Side-chain replacements in an antibody Fv modeled against a DUF5678 domain-containing protein

The site on this DUF5678 domain-containing protein posed a mixed chemical problem: helices rich in glutamate and aspartate lay alongside exposed leucine, methionine and aromatic side chains. A binder had to cover nonpolar surface while leaving the nearby carboxylates solvated or paired. All structures and binding effects described here were computed, and none was tested experimentally.

Target sequence: MEKEISEKELEELDKETELDEEWLSEHFDELAREHPGEHAAVIDRKPVAFGRDFSEAYNKAKRKFPDRAPLMTYIPKKGDELLLV

Starting Fv: VH: EVQLQESGPSLVKPSQTLSLTCSVTGDSITSRSWSWIRKFPGNKLEYMGYIFKNGKTYYHPSLKSRISITRDTSKNQHYLQLSSVTTEDTATYYCANRRGEYWGEGTLVTVSA VL: DIVLTQSPATLSVTPGDSVSLSCRASQSIGYALHWYQQKSHESPRLLIKYVLLRESGIPSRFSGSGSGTDFTLSINSVETEDFGMYFCQQSMKLPYTFGGGTKLEIK

Predicted structure:
């Protein structure tokens, strides 16, 4: 069977991404204490990988879960709020 | 039919707080996530932040010290406050749902002495 | 932040031409790429979500393609109502970001 991205799969991706974003909003302070200055990959409301940059975190997540689309975010260090733009 | 309408002052002085209201009809604001977006002169669009269905927020990191997004579920409204504004905050401000399917008409806010 | 680079900045065409607008992401974003149209004095309008899904009411002359880092919005046989700005937007990495836009204008 040919693999095609279906409308249902894309709608599910959007719903899962929203849940992961809500999870992130609730846990961001904890992540900032434990992983300042790192990038995080989030799948199923869990941080599944961290890295020094986007690519490291993303690739770690893709190795663990090759068929999943992670939510990606930078975790600021103290004072980074003014410099993230 | 979901409809959004922004309201608030069109002129704000530097150092003041910009306050805008998004009024939503046609759906409950707890059934969706909502965002504030602004368009600067020169056509640059920026997501400012989001309020999720559960009421938690996410803010653009460059705005986190100055921004507040809140809601009043009984009025079916959500709100933007941006403190300590400068002329660089002059933009057209939009509210939208997170998926970008519905947008308000936008309101130009000019920050000028 | 994920930077989305749109090209060309301006595209001058005659109604009836077919065109392609490019959006390139600084990092892989899979299928999390969306296209908006904004005409003068209007709010942005979502055209296509997740590369491929036309929104309700969007004419079939609009289509999207690509994945990963390179994405294209195609307009077959441009009509006069199509002139305006086109933006891509990504939703894989917070904060969401927009591209700088392509202006589609009459030649």

Numbering is sequential along each chain rather than by an antibody convention. Binder residues are marked VH or VL, and unmarked residues belong to the target.

In the starting model, VH Arg98 and Arg99 in CDR-H3 formed salt bridges with the acidic helix spanning Glu11 to Glu21. VL Tyr31, Tyr50 and Leu53 covered the region around Leu10, while CDR-L3 ran along the strand containing Met72. Each mutant was built on the running best and compared with it.

(1) Predicted affinity for the VL K93M mutant went up. At this CDR-L3 position, methionine lay against Phe54 and Met72 just as lysine had, so an uncharged side chain may simply have suited these nonpolar neighbors better. Polar contacts elsewhere also rearranged: VH Lys53 and Lys56 gained salt bridges to Glu22 and Asp29, while VH Ser33 lost its hydrogen bond to Glu18. This mutant became the running best.

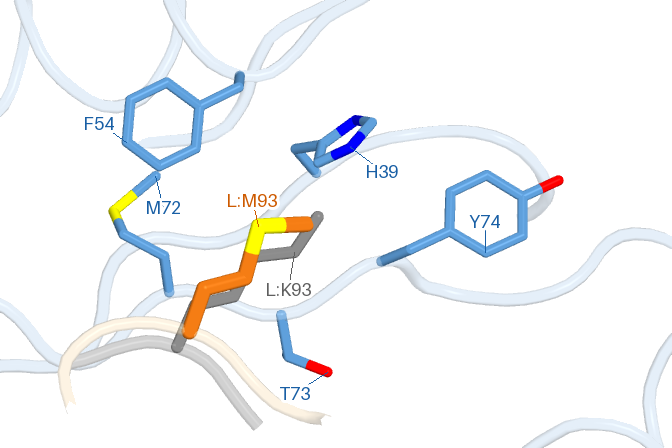
VL K93M near target Phe54 and Met72, with the old side chain in gray, the new one in orange and target residues in blue. In every panel, a dashed line is a polar contact in that particular model; the description keeps to bonds found in a majority of the models.

(2) Following VH F52S + VH R98K + VL L94H, the complex was predicted to be much less stable. VH Ser52 hydrogen-bonded to Ser25 where the ring had rested, and VH Lys98 kept the salt bridge to Glu21 without arginine's packing. VL His94 lost the backbone hydrogen bond to Met72 and only grazed the target. Weakened pairing of CDR-L3 with the strand was a plausible cause, but no replacement was isolated. The set was discarded.

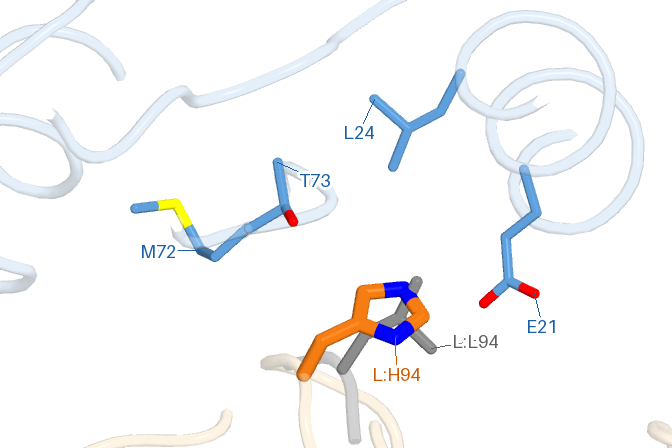
VL L94H with target Glu21, Leu24, Met72 and Thr73.

(3) Once VH T57V was introduced, the modeled binder was neither appreciably tighter nor weaker. This CDR-H2 position merely brushed the target's C-terminal tail, at Leu84 and Val85 before and Leu83 afterward. A new salt bridge between VH Lys64 and Asp80 brought no evident benefit, and threonine was retained.

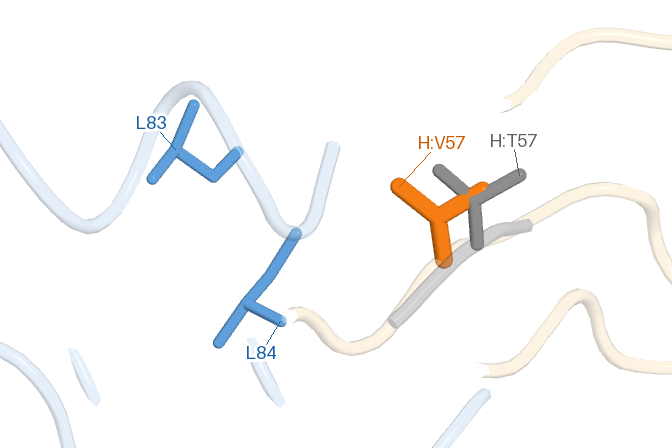
VH T57V with target Leu83 and Leu84.

(4) With VL Y50D, the Fv was expected to bind less strongly. The CDR-L2 tyrosine had covered Leu10, Leu13 and Asp14, whereas aspartate packed only against Leu10 and put a negative charge near Asp14. Lost nonpolar coverage and electrostatic repulsion probably both contributed, and the replacement was rejected.

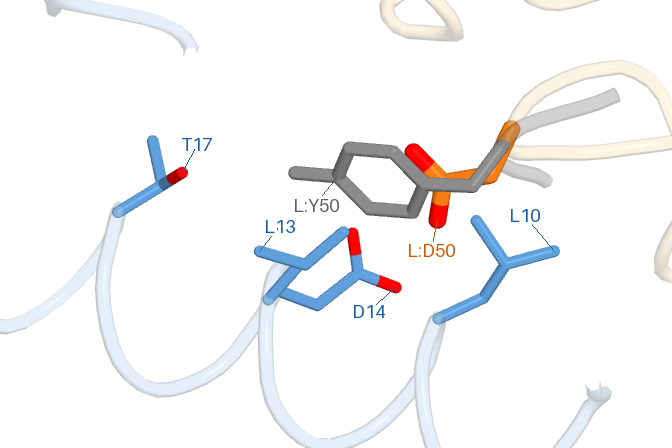
VL Y50D with target Leu10, Leu13, Asp14 and Thr17.

(5) The VH Y58Q replacement was classed as neutral for predicted binding. The CDR-H2 tyrosine had no persistent partner in this pose, and glutamine only skimmed Phe28 and Thr73. Little was given up or gained, and the running best was unchanged.

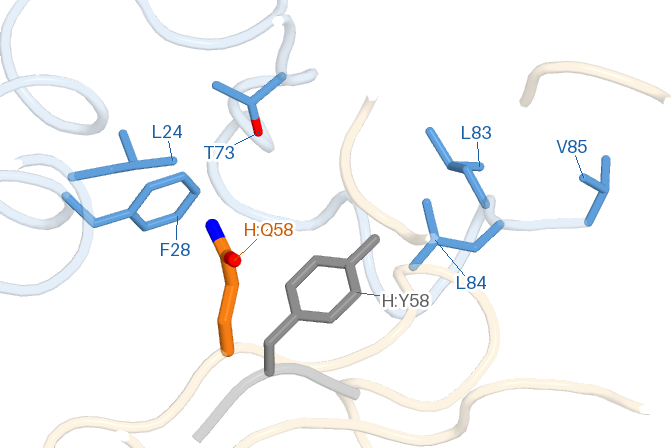
VH Y58Q with target Leu24, Phe28 and Thr73.

(6) Predicted affinity for the VH Y58R mutant stayed about the same. Unlike the tyrosine, arginine reached far enough to lie against Phe28 and hydrogen-bond to Thr73. The cost of desolvating and ordering a flexible, charged side chain may have offset these contacts. It was not carried forward.

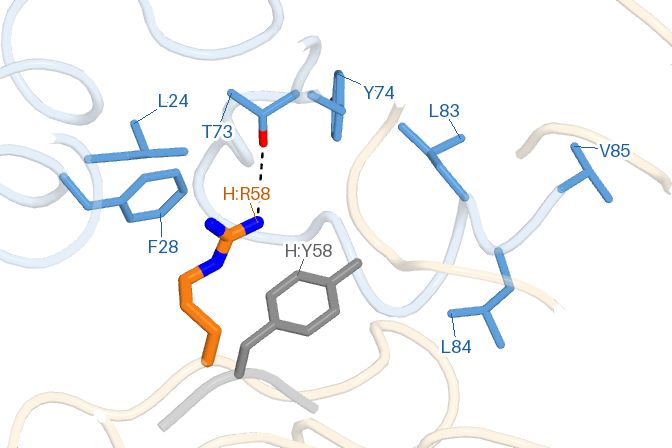
VH Y58R with target Phe28, Thr73 and Tyr74.

(7) Following VL Y96F, the modeled complex was about equally stable. Removing this CDR-L3 hydroxyl eliminated a hydrogen bond to Glu21, but the ring settled against Glu21 and Leu71, and several polar VH contacts reverted to their starting arrangement. The hydrogen bond thus appeared dispensable, although tyrosine stayed in the running best.

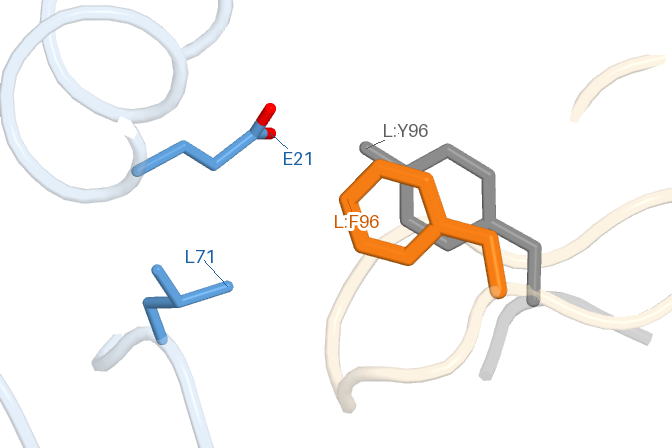
VL Y96F with target Glu21 and Leu71.

(8) Once VL Y50F was introduced, the Fv became neither a tighter nor a weaker binder in the prediction. Phenylalanine preserved the contacts with Leu10, Leu13 and Asp14. Together with the aspartate result, this suggested that the helix face favored an uncharged ring and had little need of the hydroxyl. Tyrosine was kept.

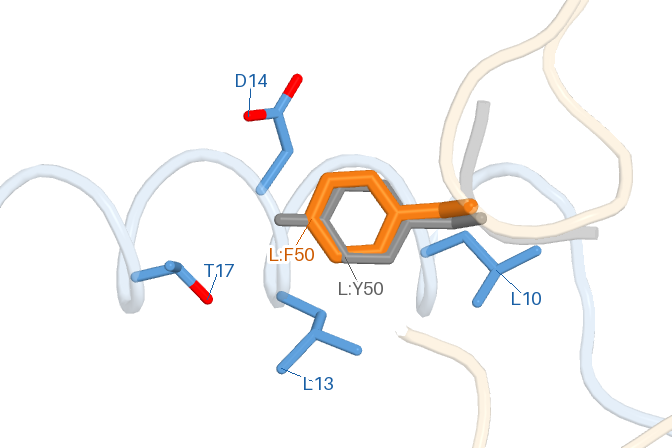
VL Y50F with target Leu10, Leu13, Asp14 and Thr17.

(9) With VL M93V, the binder was expected to hold the target about as strongly. Valine touched Phe54 and Met72 as methionine had. That a short, branched side chain sufficed supported the inference that nonpolar character mattered more here than length. Methionine remained in place.

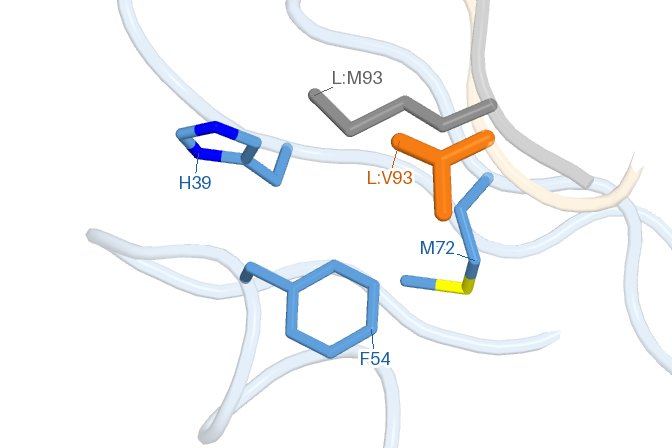
VL M93V with target His39, Phe54 and Met72.

(10) The combination VH F52H + VH Y59F + VL Y96L was strongly destabilizing for predicted binding. VH His52 kept the contact with Ser25 and added Glu22, while VH Phe59 lost a faint contact with the tail. VL Leu96 gave up the hydrogen bond to Glu21 and, unlike phenylalanine, found no substitute. VL Met92 also came away from Phe54 and Tyr58, suggesting a loosened CDR-L3. Individual contributions could not be separated, and the mutant was dropped.

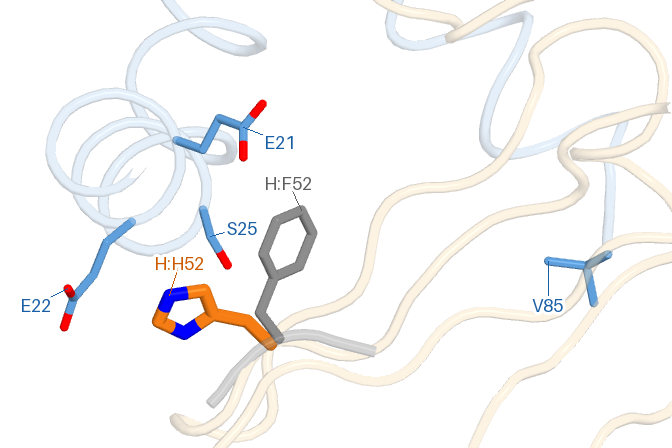
VH F52H with target Glu21, Glu22 and Ser25.

(11) Predicted affinity for the VH K56G mutant rose. The CDR-H2 salt bridge to Asp29 disappeared, leaving glycine in marginal contact with Ser25, and the pose shifted. VH Phe52 and Asn54 now met Glu22, and VH Ser33 regained its hydrogen bond to Glu18, while the VH Lys53–Glu22 and VL Lys49–Asp14 salt bridges were lost. Glycine may have let the loop seat more comfortably, though the contacts alone did not explain the gain. This mutant became the running best.

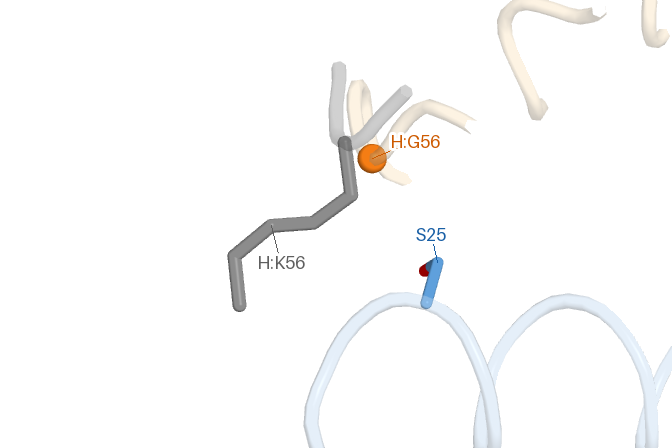
VH K56G near target Ser25, with the old binder superimposed on the new pose.

(12) Following VL L94F, the computed complex was much less stable. The backbone hydrogen bond to Met72 survived, but both this CDR-L3 residue and VL Tyr96 lost their packing against Leu71. The site probably accommodated a branched aliphatic side chain better than a rigid ring, a reading also compatible with the earlier histidine mutant. Leucine was retained.

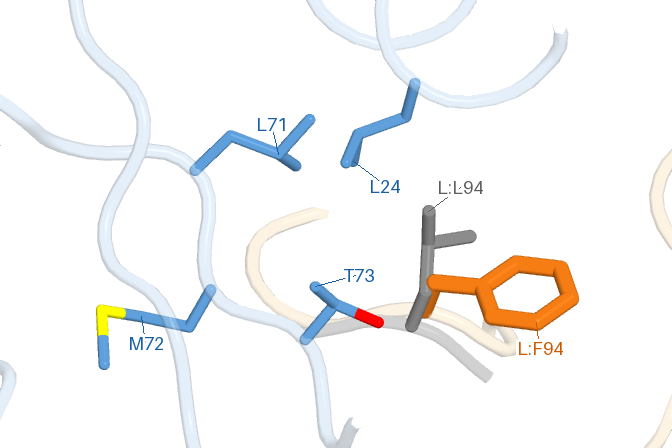
VL L94F with target Leu24, Leu71, Met72 and Thr73.

(13) Once VH R32N + VL Y31R + VL A32N were introduced, the modeled Fv bound neither more tightly nor more weakly. Position 32 had no lasting target contact in either chain, before or after. In CDR-L1, VL Arg31 kept Ile5 but released Leu10. Gains elsewhere, including a VH Lys53 salt bridge to Glu18, may have balanced lost contacts between CDR-L2 and the leucines of the helix. The set was not adopted.

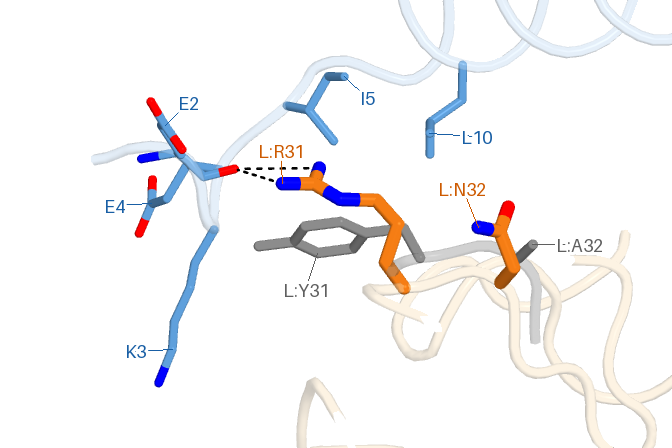
VL Y31R + VL A32N with target Lys3, Ile5 and Leu10.

(14) With VL Y31R alone, the Fv was expected to bind about as strongly as the running best. Arginine again kept Ile5 and lost Leu10, this time adding a hydrogen bond to the backbone of Lys3. The VH Arg98–Glu18 salt bridge and the VL Leu52–Leu10 contact also lapsed. This edge of the interface seemed tolerant, and tyrosine stayed.

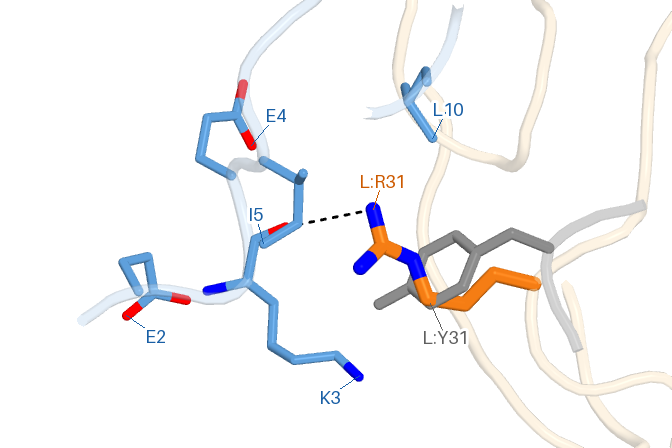
VL Y31R with target Glu2, Lys3, Glu4, Ile5 and Leu10.

(15) The CDR-L3 combination VL M92L + VL P95L + VL Y96K was stabilizing for predicted binding. VL Leu92 preserved the backbone hydrogen bond to Met72 and the contacts with Phe54 and Met72, and also reached Tyr58. VL Leu95, like proline, made no stable contact. VL Lys96 only grazed Glu21, giving up tyrosine's hydrogen bond and packing. The pose shifted: VH Tyr58 engaged Phe28 and the Tyr74 backbone, and VH Asn54 bonded to the Ser25 backbone, while VH Phe52 left Glu21 and Glu22. The gain may have reflected this reseating and could not be assigned to one replacement. All three entered the running best.

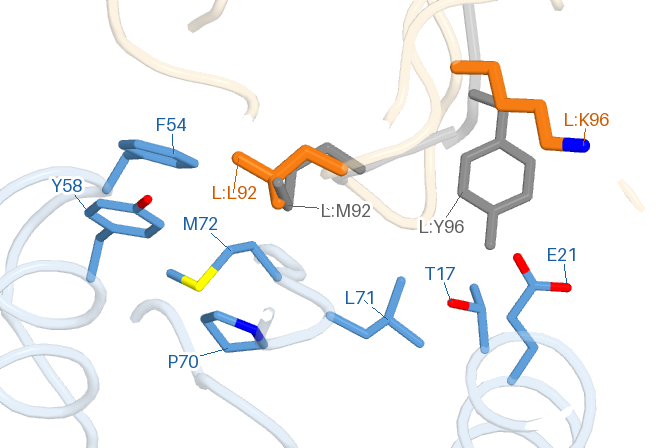
VL M92L + VL Y96K with target Glu21, Phe54, Tyr58, Leu71 and Met72.

(16) Predicted affinity for the VL S28K mutant was essentially unchanged. Serine and lysine at this CDR-L1 position both made only glancing contact with Tyr58, and the added charge found no acidic partner. VL Tyr31 lost its hydrogen bond to the Lys3 backbone at no apparent cost. Serine was kept.

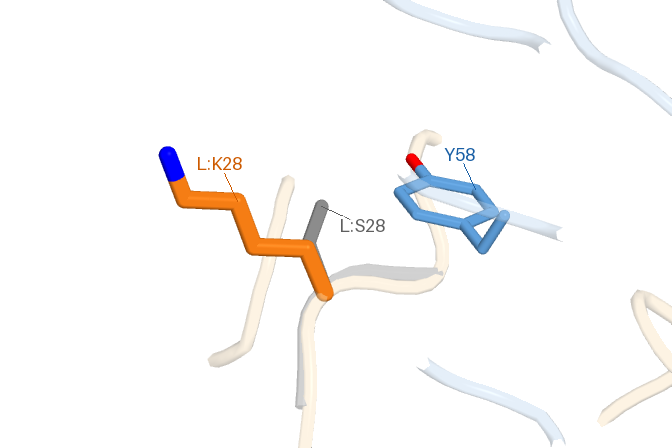
VL S28K with target Tyr58.

(17) Following VL Y31H, the complex was predicted to be about as stable as before. Histidine maintained the contacts with Ile5 and Leu10 but lacked the hydrogen bond to the Lys3 backbone, and VL Leu52 gained a contact with Glu7. The position again appeared permissive, and the replacement was not kept.

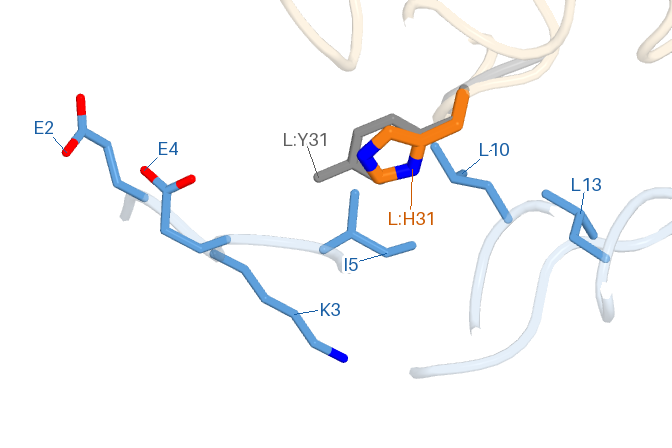
VL Y31H with target Lys3, Ile5, Leu10 and Leu13.

The best design overall was mutant 15, carrying VH K56G + VL M92L + VL K93M + VL P95L + VL Y96K. Its predicted binding was far better than that of the starting Fv, and its interface was modeled with confidence.

Final Fv: VH: EVQLQESGPSLVKPSQTLSLTCSVTGDSITSRSWSWIRKFPGNKLEYMGYIFKNGGTYYHPSLKSRISITRDTSKNQHYLQLSSVTTEDTATYYCANRRGEYWGEGTLVTVSA VL: DIVLTQSPATLSVTPGDSVSLSCRASQSIGYALHWYQQKSHESPRLLIKYVLLRESGIPSRFSGSGSGTDFTLSINSVETEDFGMYFCQQSLMLLKTFGGGTKLEIK

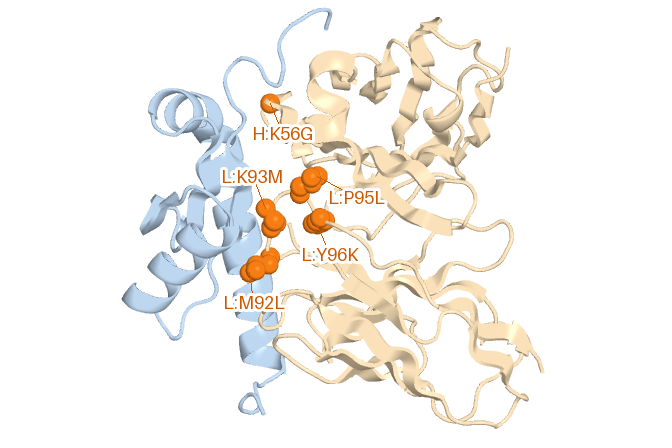
The whole final complex, with the target in pale blue, the binder in pale orange and side chains differing from the start as orange spheres.

The predictions favored a nonpolar CDR-L3 segment paired with the target strand through backbone hydrogen bonds from VL positions 92 and 94 to Met72. Leucine at VL 92 and methionine or valine at VL 93 suited the patch around Phe54. VL 94 preferred leucine, which finally lay among Glu21, Leu24, Phe28 and Thr73. The helix face at Leu10, Leu13 and Asp14 favored tyrosine or phenylalanine at VL 50.

Around these contacts, VH Arg98, VH Arg99 and VL Lys49 paired with Glu21, Glu18 and Asp14, although their individual value was not isolated. Glycine was favored over lysine at VH 56, and VH Tyr58 covered Phe28 and Pro76 in the final pose, while VL 28 and 31 tolerated the changes tried. The models argued against a carboxylate beside Asp14, a bulky ring at VL 94 and combinations that loosened CDR-L3. They also cautioned against counting on extra peripheral salt bridges or hydrogen bonds, which often came and went without changing predicted affinity.